Mutating a nanobody against an AraC family regulator

The target is an AraC family transcriptional regulator from Paenibacillus macquariensis, possibly a single domain of it: TFANQDSNLVLQLLQEMDQQAGQMNRVVAIAQEFIMEHYNEDSTLGKVSGIVHLSEGYFSTLFSNAVGETFKEFVTKVRMKKAMESMKKEPYLKIYEIAERTGYASTEHFSRVFKKATGVSPNQFMRSVSK

The starting nanobody (VHH) is: QVQLVESGGGLVQAGGSLRLSCAASGRTSSIATMGWFRQAPGKEREFVAAILLKVGFTYYADSVKGRFTISRDNAKNTVYLQMNSLKPEDTAVYYCAAEEPTDDDDDDEPYEYWGQGTQVTVSS

A model of the two together, with the target as the first chain:
């Protein structure tokens, strides 16, 4: 009857929606994995959107909706986490070396971003973790 | 002005656990880092653990790594120190401390704000 046909159609639609959701989850997971390996490079958004065969604009919207923050915000967070881990593991490194390793050509730019993200300057953090 | 109040100290047998709390009040939005220090009788105060409040990054003294965990609840302006596998050597007065950010390259002064301390005694 109509009830049986409607139920079957609804199940088909739910299955198709689940497959699409799974594919979008994979796109986001690929992007996050790429960022974890390439966070220190230029043009990361362009590279990832190219890998998943999406326009930069569409990919940016997809990513921010799925992750809850923009692509740039996520990359910055990864860079700052890697910077803090490097400072803790290798307290003898100079700030410019850490900036370079995390994708910043300017130590001044790195320090500004680091303080905004963590609440302390790189020098203050480095002294704290060396104790 | 920031005020820090510790709680949770007490007497515990070796191998046991305690959780310390430090509640911050006053101008707490200016605090970047909170931490724990301890001082045993006749010894100098020593660093135990700290956490950057904005991002939750933690670091520890070697003597407590793997046994102690510092954590935060920013909504309550409170940090915690979970102390597991306690040893008699952990017996001390434990102090909460807090530090504001500084941009001064030559500013090496440690934490500006301190609690009154809470006693932890670990019996064998």
């Amino acid at each position: 009857t109509f009830a049986n046909q409607d139920s079957n159609l609804v199940l088909q639609l739910l299955q198709e929606m689940d497959q699409q959701a799974g594919q979008m989850n994979r796109v986001v997971a690929i992007a996050q994995e790429f960022i974890m390996e390439h966070y220190n490079e230029d043009s990361t958004l362009g590279k990832v959107s190219g890998i998943v065969h999406l326009s930069e604009g569409y990919f940016s919207t997809l990513f921010s909706n799925a992750v809850g923050e923009t692509f740039k915000e996520f990359v910055t967070k990864v860079r700052m986490k890697k910077a803090m881990e490097s400072m803790k593991k290798e307290p003898y490194l100079k700030i410019y070396e850490i900036a370079e390793r995390t994708g910043y050509a300017s130590t001044e730019h790195f320090s500004r971003v680091f303080k905004k993200a963590t609440g302390v300057s790189p020098n203050q953090f480095m002294r704290s973790v060396s104790k | 002005q920031v005020q820090l109040v510790e709680s949770g100290g007490g007497l515990v047998q070796a191998g046991g656990s305690l959780r310390l709390s430090c509640a911050a009040s006053g101008r707490t939005s200016s605090i970047a880092t909170m931490g724990w220090f301890r001082q045993a009788p006749g010894k100098e105060r020593e660093f135990v653990a700290a956490i950057l409040l904005k991002v939750g990054f933690t670091y520890y003294a070697d003597s407590v790594k793997g046994r102690f965990t510092i954590s935060r609840d920013n909504a309550k302006n409170t940090v915690y120190l979970q102390m597991n596998s306690l040893k008699p050597e952990d017996t001390a007065v434990y102090y909460c401390a807090a530090e504001e950010p500084t941009d001064d390259d030559d500013d090496d002064e440690p934490y500006e704000y301190w609690g009154q301390g809470t006693q932890v005694t670990v019996s064998s």

The site is mostly helical. The nanobody's CDR2 loop lies against a largely nonpolar patch that includes target M84, T118, F125 and V129, while its acidic CDR3 makes polar contacts with target K115, N123, Q124 and R127. Residues are numbered sequentially along each chain.

All structures and binding changes here are computed rather than measured. Each design is made from the best one so far, called the reference, and compared with it.

What does T102->Y + D107->S, both in CDR3, do to the starting nanobody?

Prediction: Computed binding goes up sharply, and this design becomes the reference. Y102 keeps threonine's backbone hydrogen bond and packing with target Q124 and adds a hydrogen bond to target R127. S107 retains the backbone bond that aspartate made to that arginine. Elsewhere, binder D104 engages target S121 and N123, while binder D105 lets go of target N123 and R127. Tyrosine's longer reach may help, but the credit cannot be divided between the mutations.

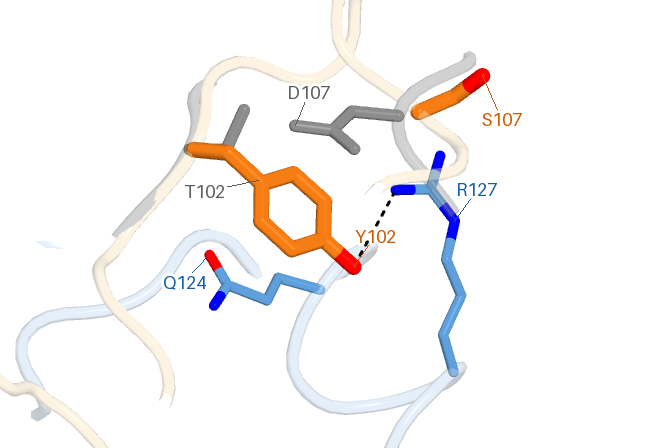
T102->Y + D107->S beside target Q124 and R127, with old side chains gray, new ones orange and target residues blue. These views use one predicted model apiece and draw its polar contacts as dashes; the text goes by what most predictions agree on, which may be fewer bonds.

What follows from Y59->F in CDR2?

Prediction: The design is expected to be a stronger binder, and F59 is carried forward. Without its hydroxyl, the ring still rests on target S128 and V129 and now also meets F125. A wholly nonpolar ring probably suits this hydrophobic patch better.

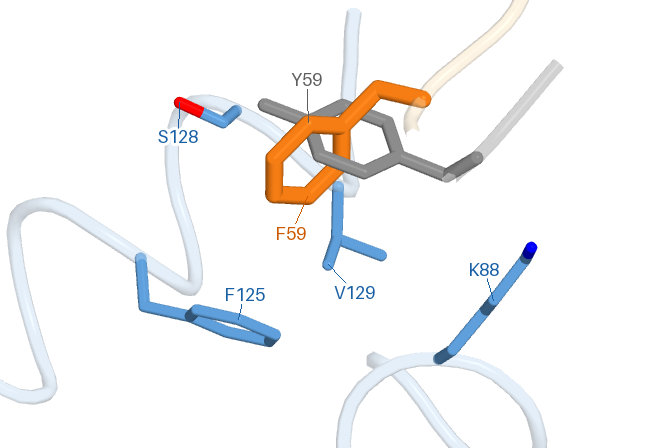
Y59->F with target K88, F125, S128 and V129.

How does E99->N in CDR3 fare?

Prediction: Predicted binding is much weaker, so E99 stays. The glutamate donates no hydrogen bonds itself but accepts one from target Q124, and the shorter, uncharged asparagine may be unable to replace it. That is an inference, since the variant cannot be placed reliably on the target.

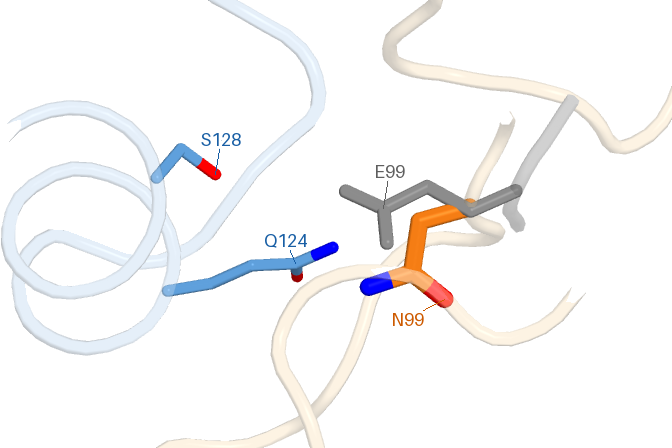
E99->N with target Q124 and S128.

What about Y102->E in CDR3?

Prediction: Computed binding goes down, and the reference keeps Y102. Glutamate preserves the contacts with target Q124 and replaces tyrosine's packing on target R127 with a salt bridge. However, binder D104 loses its hold on target S121 and N123. The new charge pair apparently does not make up for the ring and those neighboring contacts.

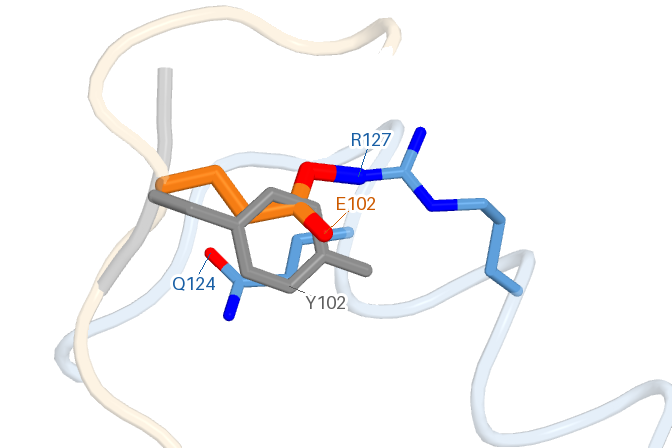
Y102->E with target Q124 and R127.

What happens with V55->N + S107->W, in CDR2 and CDR3 respectively?

Prediction: This is expected to be a far weaker binder, and neither mutation is kept. In the reference, V55 lies against target M84 and T118, while S107 only grazes target R127. The variant has no dependable bound structure. A polar amide on the nonpolar patch could be responsible, as could the bulk of tryptophan.

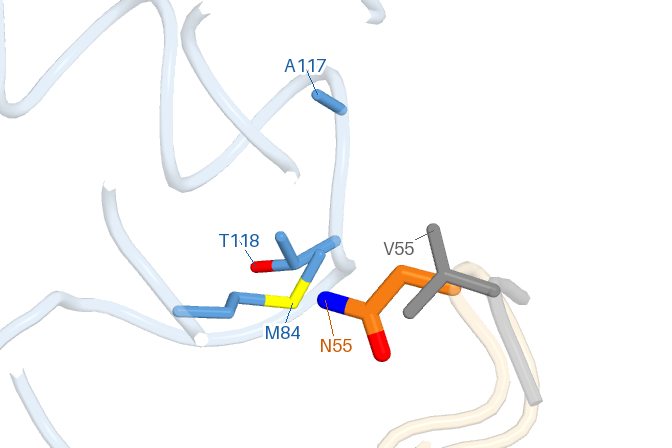
V55->N, overlaid on the reference pose, with target M84, A117 and T118.

How does the CDR2 pair L52->Y + F59->Y compare?

Prediction: Computed binding drops steeply, leaving the reference unchanged. L52 had touched target V120 and F125, and F59 target F125, S128 and V129. Where the tyrosines would sit is uncertain. Hydroxyls may be costly to bury here, in line with the earlier comparison at position 59, though the share due to Y52 is unknown.

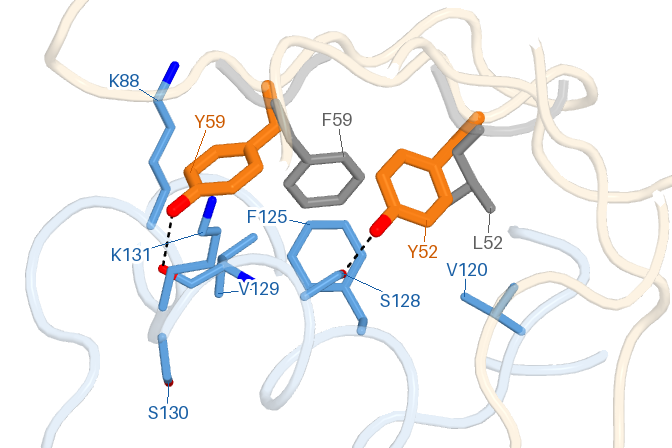
L52->Y + F59->Y with target residues including V120, F125, S128 and V129.

What is the effect of K54->I in CDR2?

Prediction: Predicted binding is far weaker, and K54 remains. The lysine hydrogen-bonds to the backbone of target K116 and lies along A117 and T118, at the end of a helix. Isoleucine's branched hydrocarbon side chain cannot make that bond, a plausible cause of the loss, although no trustworthy pose is available to check it.

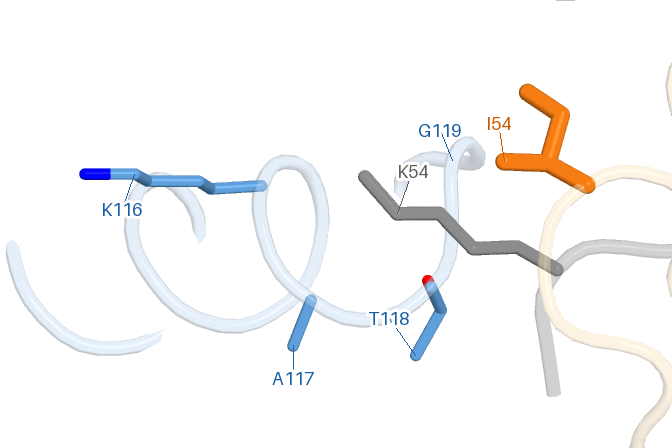
K54->I with target K116, A117, T118 and G119.

Where does L52->N + F59->L in CDR2 lead?

Prediction: The design is expected to bind much more weakly and is set aside. The reference's leucine and phenylalanine both press on target F125 and its neighbors, whereas the variant finds no convincing placement. Added polarity at 52 and a smaller side chain at 59 could each erode that packing.

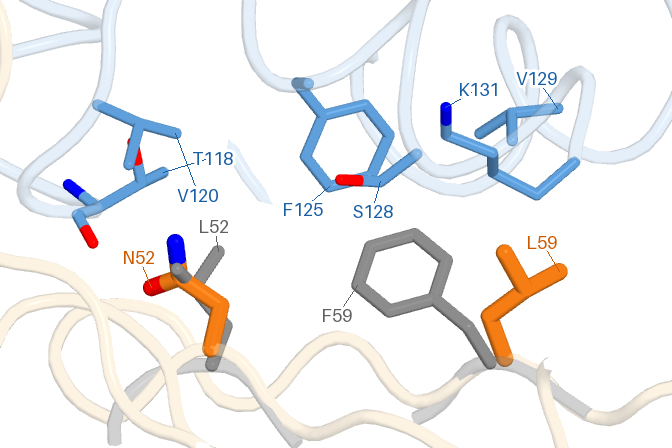
L52->N + F59->L, overlaid on the reference pose, with target residues including V120, F125 and V129.

What does D104->N do in CDR3?

Prediction: Computed binding is about the same, and the reference keeps D104. The aspartate hydrogen-bonds to target S121 and N123, while asparagine merely brushes target R127. Meanwhile, binder D103 gains a salt bridge to target K115, and binder D105 bonds to target N123 and R127. The neighboring aspartates seem able to compensate.

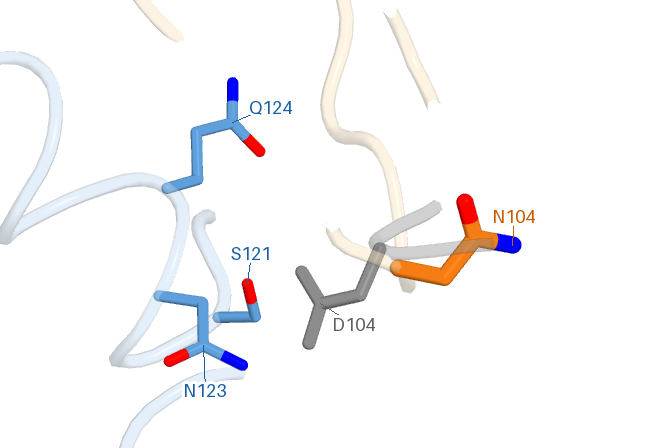
D104->N with target S121, N123 and Q124.

How does L52->F in CDR2 turn out?

Prediction: Predicted binding is stronger, making this the new reference. Phenylalanine keeps leucine's contacts with target V120 and F125 and extends to M84, S128 and V129, suggesting that the broad ring fills the patch more completely. Its neighbors adjust: binder V55 and F57 reach target K77, with V55 leaving target M84 and F57 leaving target K88 and F125. The binder's framework residue F47 now meets target V129.

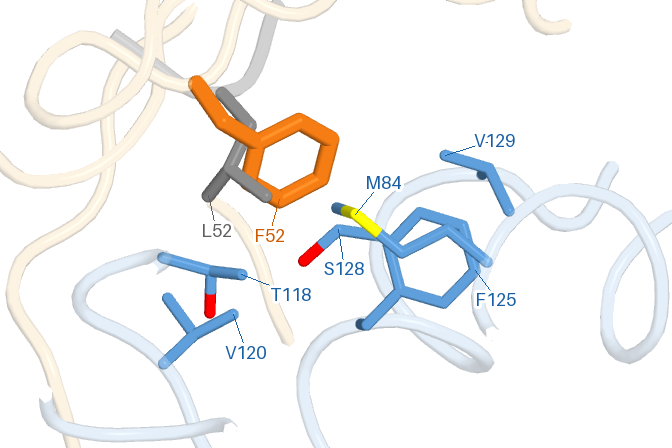
L52->F with target M84, T118, V120, F125, S128 and V129.

And F57->L, also in CDR2?

Prediction: Computed binding goes down a long way, so F57 is retained. Its ring spreads across target K77, M80, K81 and M84, of which leucine reaches only M84. Binder V55 also loses its packing, and binder Y60 its backbone hydrogen bond to target K88. Being hydrophobic appears insufficient here without the ring's breadth.

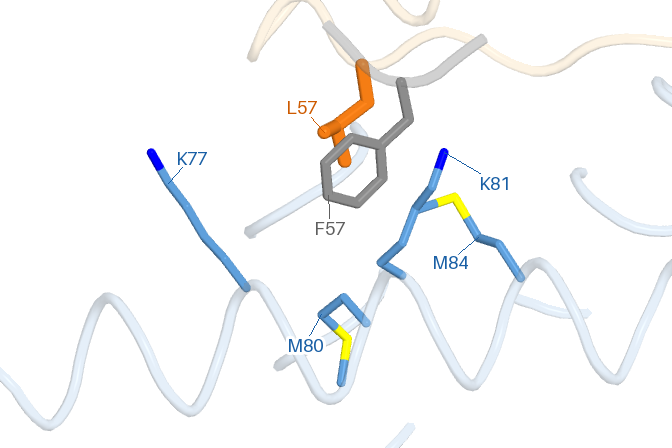
F57->L with target K77, M80, K81 and M84.

What comes of F52->L + D104->H, spanning CDR2 and CDR3?

Prediction: A weaker binder is expected, and the reference stands. Leucine retreats to target V120 and F125, histidine makes no lasting contact where aspartate met target S121 and N123, and the nanobody shifts. The earlier comparison at position 52 suggests that losing the ring contributes, but histidine's own effect is unresolved.

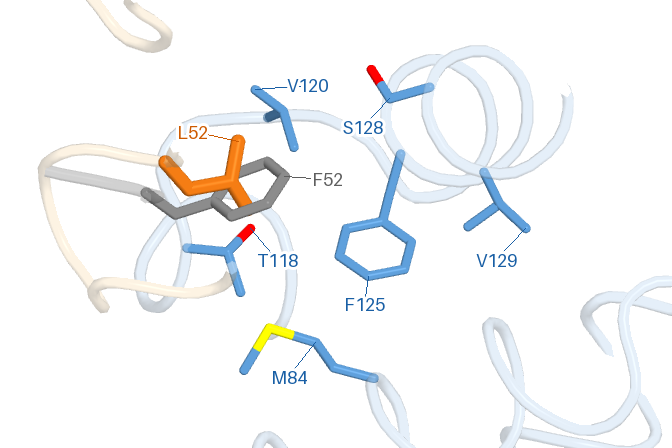
F52->L with target M84, T118, V120, F125, S128 and V129.

What does F59->Y do now that CDR2 carries F52?

Prediction: Predicted binding is weaker, and F59 stays. Phenylalanine contacts target M84, K88, F125 and V129, while tyrosine keeps only K88 and V129. The nanobody moves, and its F52 parts from target M84. This again suggests that a hydroxyl keeps the ring from settling into the patch.

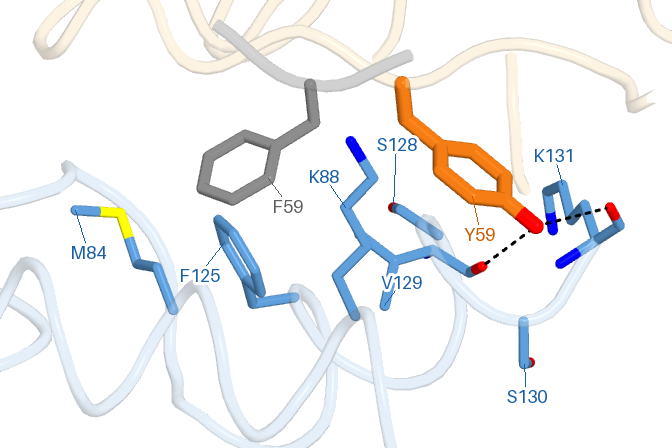
F59->Y with target residues including M84, K88, F125 and V129.

How does F52->Y + Y102->T, in CDR2 and CDR3, perform?

Prediction: Computed binding falls sharply, and both mutations are dropped. Y52 holds target M84, V120 and F125 but loses S128 and V129. T102 keeps the backbone bond to target Q124 and adds one to K115, yet no longer packs against Q124. Binder D104 also releases target S121 and N123. Reduced packing in either loop could explain the result.

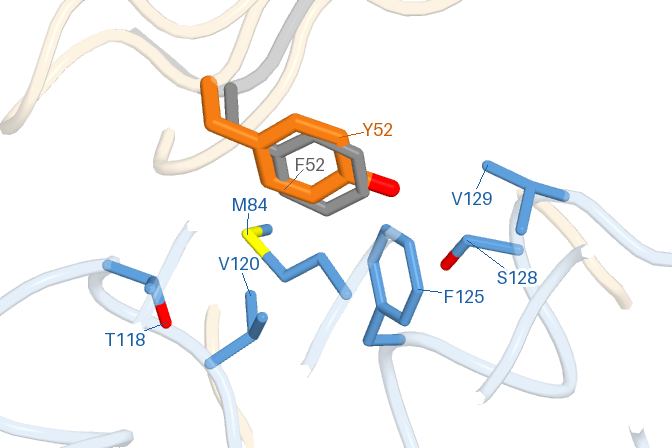
F52->Y with target M84, T118, V120, F125, S128 and V129.

What results from F57->L + D106->N, in CDR2 and CDR3?

Prediction: Predicted binding is much weaker, and the reference is unchanged. The variant's position on the target is unresolved. In the reference, F57 covers the target helix from K77 to M84, while D106 has no persistent partner. Since F57->L alone causes a large predicted loss, it probably accounts for much of this one.

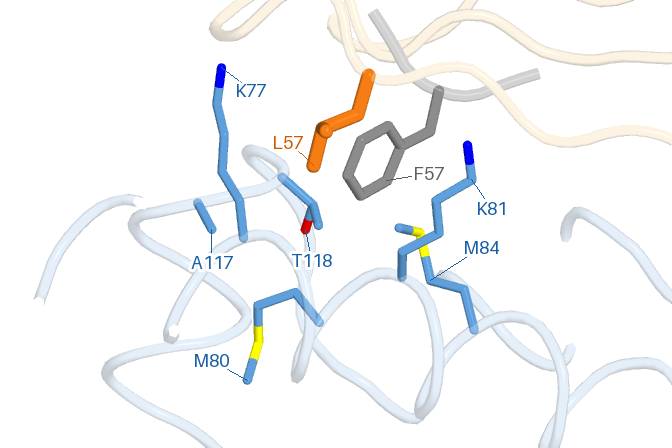
F57->L with target K77, M80, K81, M84, A117 and T118.

The best design overall carries L52->F + Y59->F + T102->Y + D107->S. Its interface is modelled with confidence, and it is expected to be a far stronger binder than the starting nanobody: QVQLVESGGGLVQAGGSLRLSCAASGRTSSIATMGWFRQAPGKEREFVAAIFLKVGFTFYADSVKGRFTISRDNAKNTVYLQMNSLKPEDTAVYYCAAEEPYDDDDSDEPYEYWGQGTQVTVSS

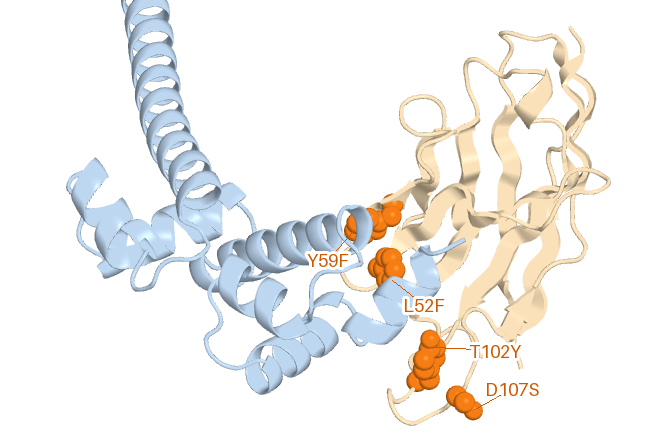
The final complex, with the target pale blue, the binder pale orange and side chains that differ from the start as orange spheres.

What does this target want from a binder? The predictions favor phenylalanines at binder positions 52, 57 and 59, covering target M84, V120, F125 and V129 and the helix face toward K77. They also favor long polar side chains nearby: binder K54 to bond with the backbone of target K116, and binder E99 to bond with target Q124 and S128. At binder position 102 they prefer tyrosine lying against target Q124, while position 104 accepts either aspartate or asparagine.

The predictions argue against leucine in place of the rings at 52 and 57, a hydroxyl on the ring at 59, isoleucine at 54 and asparagine at 99. They also disfavor trading the ring at 102 for glutamate, even though that creates a salt bridge.